Substitutions in a minibinder against the bacterial DNA repair protein RadC

Target sequence: MRKMNTLRNVNVVSIQLVKEKSLAYGSKQINSPKDAALIAGEFLVGADREHFVVLCMDTKHNVNALNTVSVGTLNSSLVHPREVFKAAVLANSNSIILIHNHPSGDPTPSREDLEITKRLVEAGSILGIEVMDHVVIGDNGNYVSLKERGEIQPDNVSR

Starting binder sequence: SLPARRFAALLANLRGSDPLFNEAQRQEIASIILYALEEALETGSRKLIAEAREAIRLFRRRIR

All structures and binding outcomes here are computed predictions, not laboratory measurements.

1. Problem: In binder helix 3, Phe59 rests on target Val89, and Ile63 on target Leu90. What do F59H and I63E do together? Solution: Computed binding goes down sharply, and the starting design is kept. The mutant cannot be placed reliably on the target. Polar side chains probably suit this hydrophobic patch poorly, though neither substitution can be blamed alone.

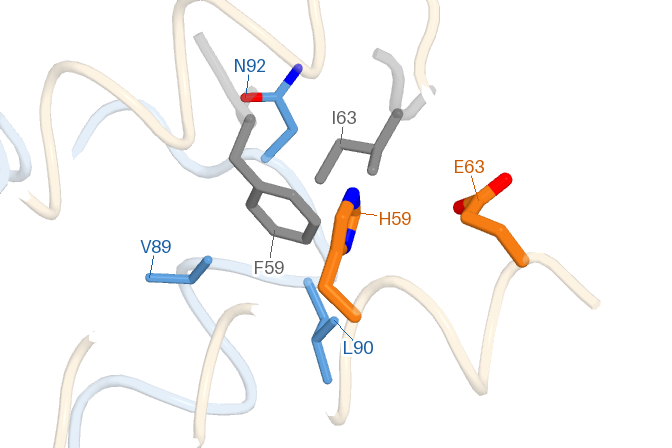
F59H and I63E, overlaid on the earlier pose, with old side chains gray, new ones orange, and target Val89, Leu90 and Asn92 blue. These views use one predicted model apiece and draw its polar contacts as dashes; some don't hold up in repeat predictions, and the text doesn't count them.

2. Problem: Ile56, in binder helix 3, touches target Val89 and Leu127. How does I56M fare? Solution: It is predicted to be beneficial, and this mutant becomes the best design so far. Met56 keeps both partners, while binder Arg60 gains a hydrogen bond to the backbone of target Gly128. Flexible, unbranched methionine may let the helix settle more comfortably.

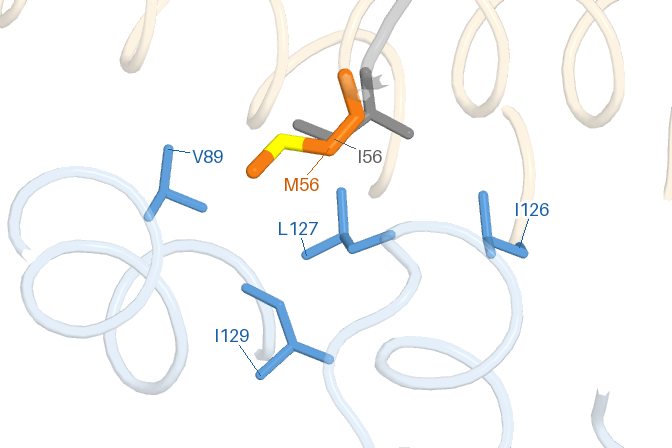
I56M beside target Val89, Ile126, Leu127 and Ile129.

3. Problem: Glu38, in binder helix 2, forms a salt bridge with target Arg82 and a hydrogen bond to its backbone. What follows from E38R? Solution: Predicted affinity is about the same, and Glu38 stays. Arg38 puts a positive charge near target Arg82. New contacts elsewhere, including a hydrogen bond from binder Arg53 to the backbone of target Ile126, may compensate, or the salt bridge may be worth little.

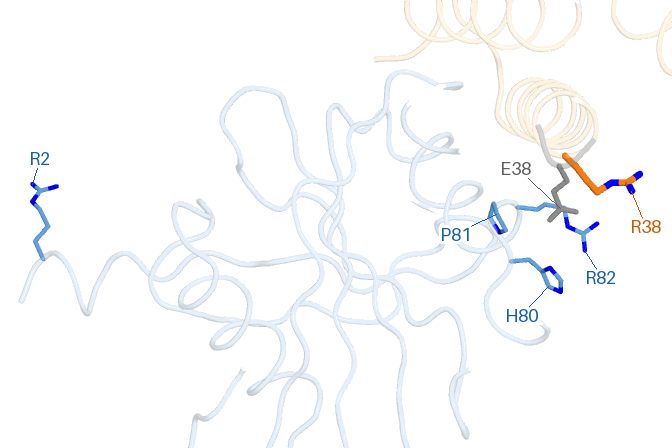
E38R with target Arg2, His80, Pro81 and Arg82.

4. Problem: Binder Phe59 lies against target Val89. What is the effect of F59N alone? Solution: The calculation strongly disfavors it, so Phe59 is retained. No dependable binding arrangement emerges. Small, polar asparagine presumably cannot cover the valine as the ring does, which suggests that losing Phe59 could also account for mutant 1.

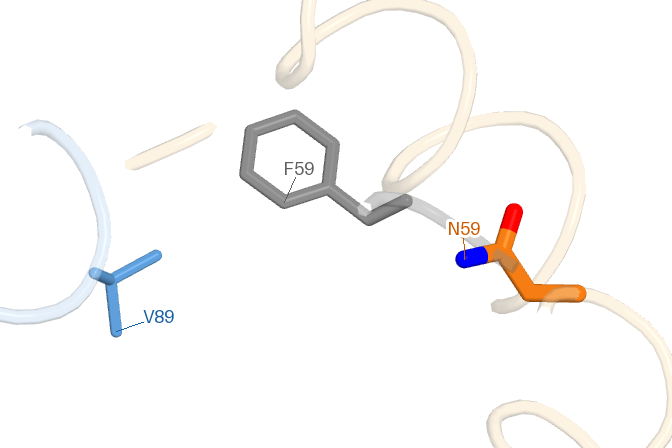
F59N, overlaid on the earlier pose, near target Val89.

5. Problem: Binder Tyr35, in helix 2, contacts target Arg82, and binder Ile49, in helix 3, contacts target Ile126. How does Y35F with I49L compare with the best design so far? Solution: This mutant is expected to be a much weaker binder and is dropped. Both new residues keep those partners, but the binder shifts, and its Arg60 loses a hydrogen bond to target Asn92. The contacts do not reveal which substitution is responsible.

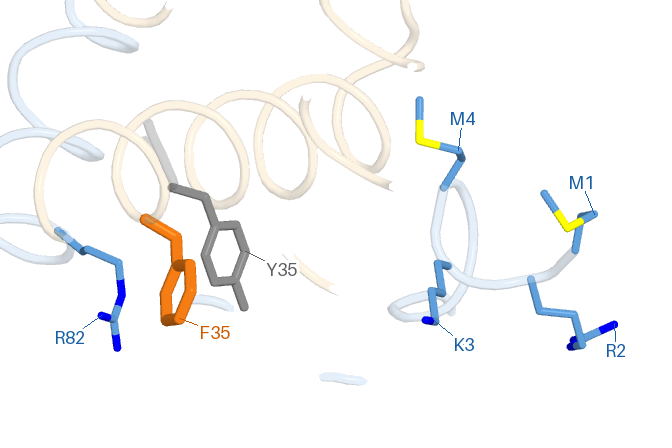
Y35F with target Met1, Arg2, Lys3, Met4 and Arg82.

6. Problem: In binder helix 2, Arg26 only grazes target Leu90, as Ile33 does target Leu127. What happens with R26L and I33M? Solution: Predicted affinity decreases, and neither is kept. Leu26 has no lasting target contact, Met33 brushes target Val89, and the binder moves on the surface. Peripheral residues may influence how the helix sits, but the cause is unclear.

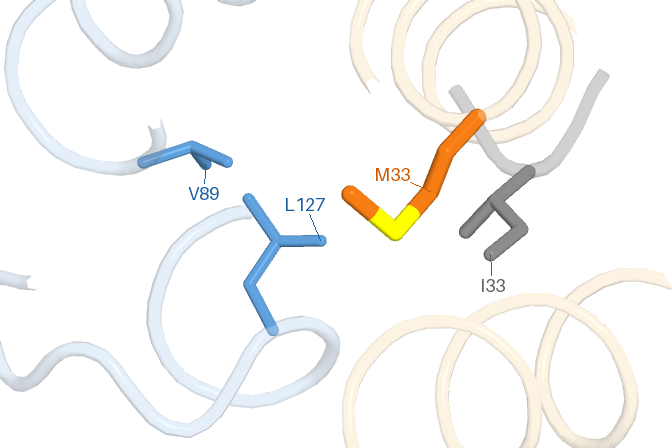
I33M near target Val89 and Leu127.

7. Problem: Ala30, in binder helix 2, sits against target Leu90. What does A30G do? Solution: It is predicted to be neutral, and Ala30 remains. Gly30 makes only glancing contact with target Val89 and Leu90, while binder Leu34 now reaches Val89. The alanine methyl group seems to contribute little.

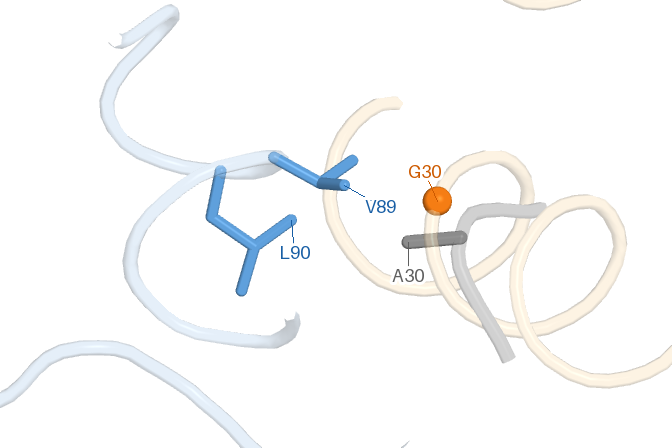
A30G beside target Val89 and Leu90.

8. Problem: In binder helix 2, Leu34 touches target Arg82, Phe85 and Lys86, and Leu41 touches target Pro81, Glu122, Ala123 and Ile126. How do L34Y and L41F fare together? Solution: Computed binding goes down steeply, so both leucines stay. The mutant has no trustworthy placement. Aromatic rings may be too bulky at one or both sites, although the pair does not separate their effects.

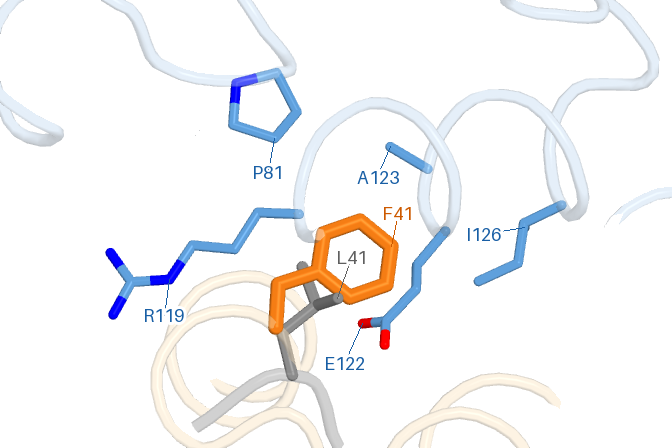
L41F among target Pro81, Arg119, Glu122, Ala123 and Ile126.

9. Problem: Binder Leu41 meets acidic Glu122 as well as nonpolar Pro81, Ala123 and Ile126 on the target. What comes of L41K? Solution: It is predicted to be highly deleterious and is discarded. The modelled complex becomes uncertain. Burying a charge among nonpolar neighbors probably costs more than pairing with the glutamate could repay.

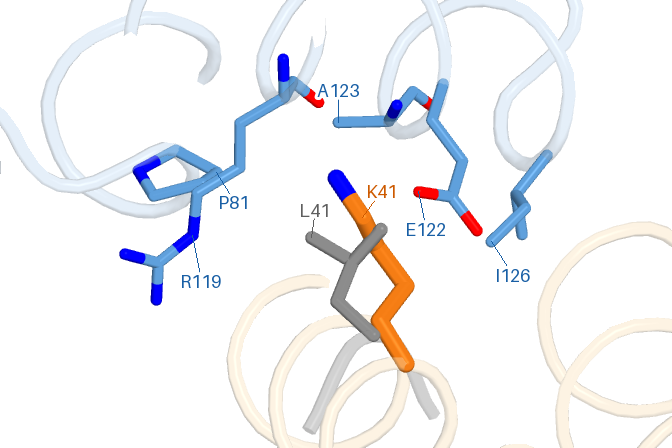
L41K, overlaid on the earlier pose, with target Pro81, Arg119, Glu122, Ala123 and Ile126.

10. Problem: Binder Leu37, in helix 2, contacts target Ala123, Ile126 and Leu127, while binder Ala52, in helix 3, scarcely reaches Ile126. What is the result of L37A with A52V? Solution: Predicted affinity increases, making this the best design so far. Ala37 retains target Leu127, and Val52 rests on target Ile126. Binder Leu34 also reaches Leu127, and binder Glu38 gains a hydrogen bond to target His80. Moving bulk from one helix to the other may improve the fit, but neither substitution can be credited alone.

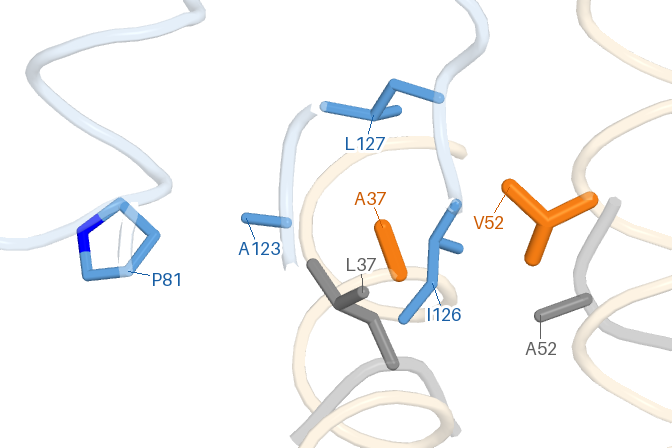
L37A and A52V with target Pro81, Ala123, Ile126 and Leu127.

11. Problem: Ile29, in binder helix 2, has no consistent contact with the target. How does I29S compare? Solution: The calculation favors it, and it joins the best design so far. Ser29 does not engage the target either, though binder Arg26 now leans on target Leu90. The benefit is presumably indirect, and the contacts do little to explain it.

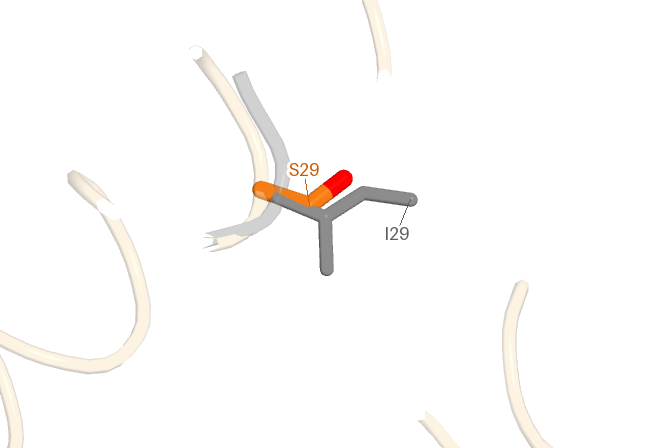
I29S, with no target residue close enough to draw.

12. Problem: Binder Ala37 touches target Leu127. What does A37F do? Solution: The mutant is expected to be a weaker binder, so Ala37 is kept. Phe37 spreads across target Pro81, Arg82, Phe85, Ala123, Ile126 and Leu127, but binder Leu34 loses hold of Phe85 and Leu127. The ring probably crowds its neighbor, so touching more of the target need not mean fitting better.

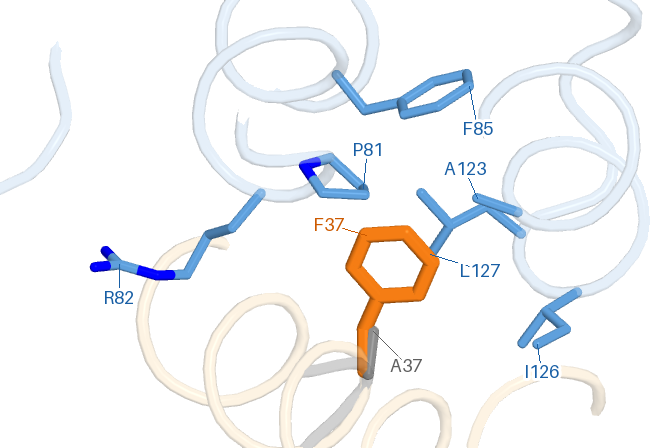
A37F, with the old binder overlaid on the new pose, among target Pro81, Arg82, Phe85, Ala123, Ile126 and Leu127.

13. Problem: Binder Glu38 has a hydrogen bond to target His80 and a salt bridge to target Arg82. What follows from E38D? Solution: Computed binding holds level, and Glu38 stays. The shorter Asp38 keeps the salt bridge but no longer reaches His80. Together with E38R, this suggests that these polar contacts add little net affinity in the prediction.

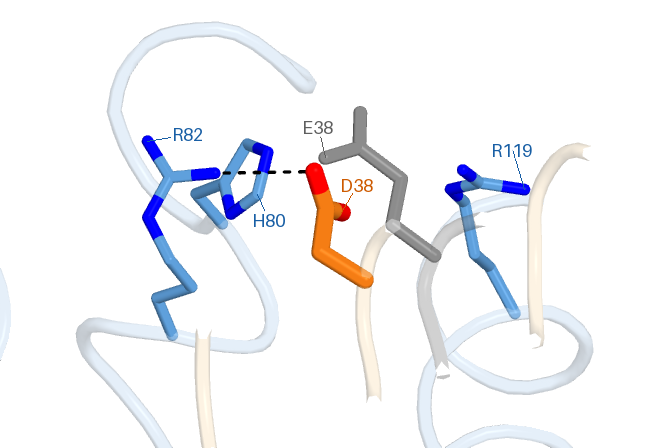
E38D with target His80, Arg82 and Arg119.

14. Problem: Ile63, at the end of binder helix 3, now lies against target Asn92. How does I63M fare? Solution: The calculation has no clear preference, so Ile63 remains. Met63 touches target Leu90 as well as Asn92, while binder Arg26 and Arg60 lose their packing against those respective residues. The gain and losses may cancel.

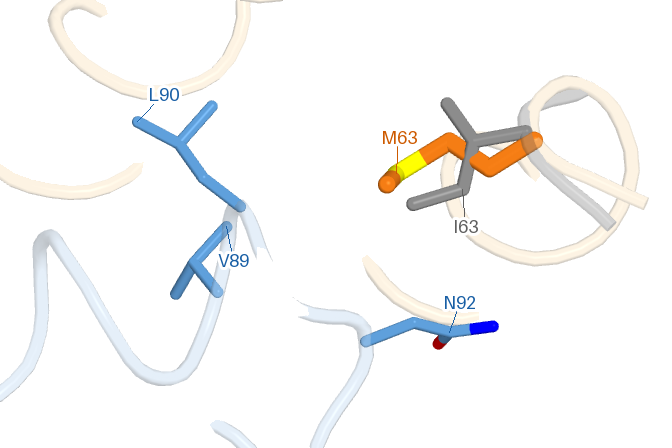
I63M, with the old binder overlaid on the new pose, near target Val89, Leu90 and Asn92.

15. Problem: Glu42, in binder helix 2, forms a salt bridge with target Arg119. What is the effect of E42R? Solution: It is predicted to be neutral and is not adopted. Arg42 finds no stable partner, while binder Glu38 gains a hydrogen bond to the backbone of target Arg82. The lost bridge may matter little because water competes for both charges.

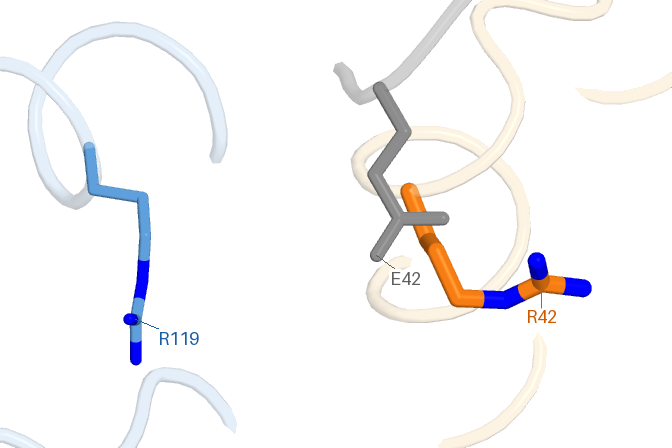
E42R near target Arg119.

16. Problem: In binder helix 2, Ala40 touches target Ile126, and Leu41 now touches target Arg119, Glu122 and Ile126. What happens with A40S and L41R? Solution: Predicted affinity decreases greatly, and both are set aside. No convincing bound position is found. Both substitutions put polar groups where nonpolar ones covered Ile126. A charge at position 41 is a plausible cause given L41K, but Ser40 may contribute.

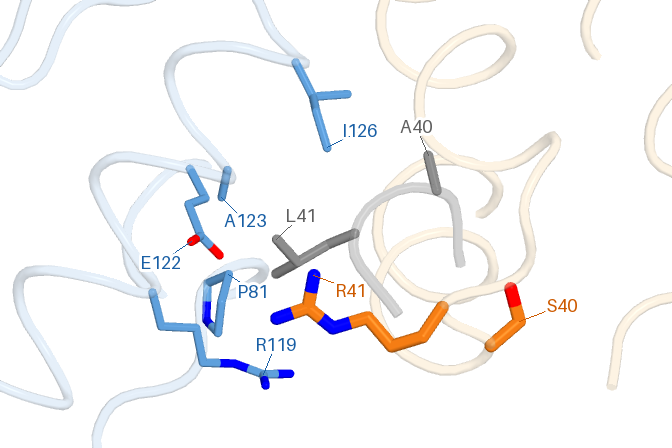
A40S and L41R, overlaid on the earlier pose, with target Pro81, Arg119, Glu122, Ala123 and Ile126.

17. Problem: Binder Arg6, in helix 1, and Arg46, in helix 3, make no sustained target contact. What do R6A and R46K do? Solution: Computed binding is essentially unchanged, and both arginines stay. Neither replacement engages the target, which probably explains the indifference.

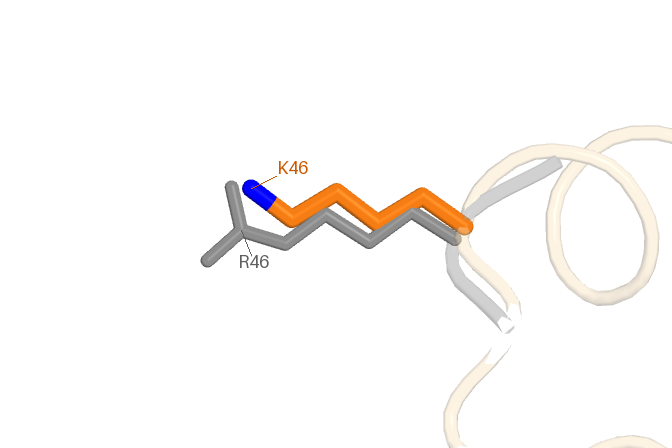
R46K, with no target residue near enough to show.

18. Problem: Binder Tyr35 rests against target Arg82. How does Y35Q compare? Solution: The mutant is expected to bind about equally well, and Tyr35 is retained. Gln35 only skims Arg82, so neither the ring nor its hydroxyl seems essential. The drop in mutant 5 may therefore stem from I49L, from phenylalanine in particular, or from their combination.

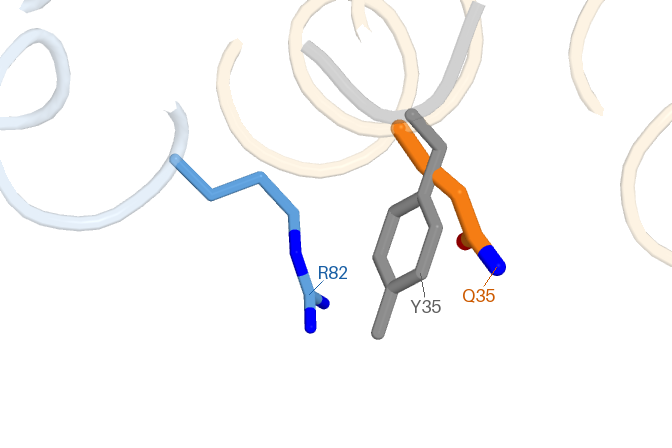
Y35Q beside target Arg82.

19. Problem: Binder Arg26 leans on target Leu90. What comes of R26K? Solution: Predicted affinity hardly moves, and Arg26 stays. Lys26 preserves the charge but has only a faint contact with Leu90, suggesting that this packing is a minor contribution.

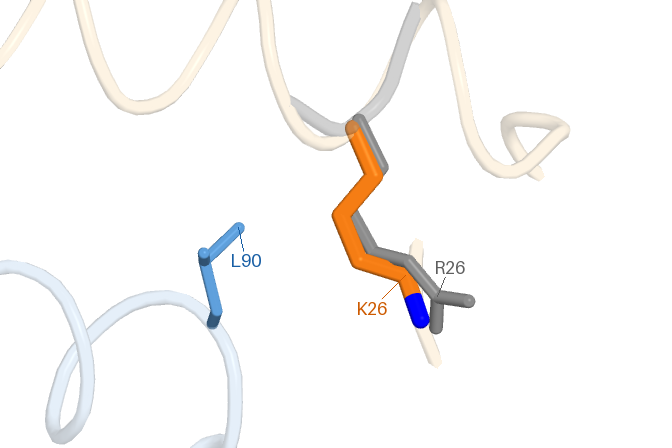
R26K, with the old binder overlaid on the new pose, near target Leu90.

The best design overall is mutant 11, which carries I29S, L37A, A52V and I56M. Its interface is modelled with confidence, and it is expected to be a much stronger binder than the start.

Final binder sequence: SLPARRFAALLANLRGSDPLFNEAQRQESASIILYAAEEALETGSRKLIAEVREAMRLFRRRIR

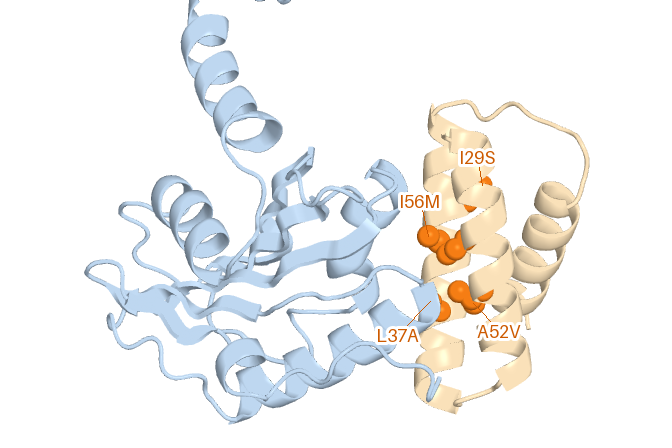
The final complex, with the target pale blue, the binder pale orange, and side chains that differ from the start as orange spheres.

Against RadC, the predictions favor a binder whose helices 2 and 3 lay well-fitted nonpolar side chains over target Phe85, Val89, Leu90, Ile126 and Leu127. The clearest preferences are for binder Leu41 against target Ile126 and binder Phe59 against target Val89. Binder Leu34 also sits centrally, though it is never varied alone. Methionine is favored over isoleucine at binder position 56, as are a small Ala37 paired with Val52 and, away from direct contact, Ser29.

The predictions are more tolerant at binder positions 30, 35, 38 and 42, where even reversing the charge of either glutamate is neutral. Binder Arg53 and Arg60 supply hydrogen bonds to target Ser125, Asn92, Ser93 and Gly128, but their worth is untested. The calculations advise against a charge at binder position 41, a polar side chain at 59, a bulky ring at 37 and aromatic rings at 34 and 41 together. They also disfavor Y35F with I49L and R26L with I33M, pairs that each shift the binder on the target.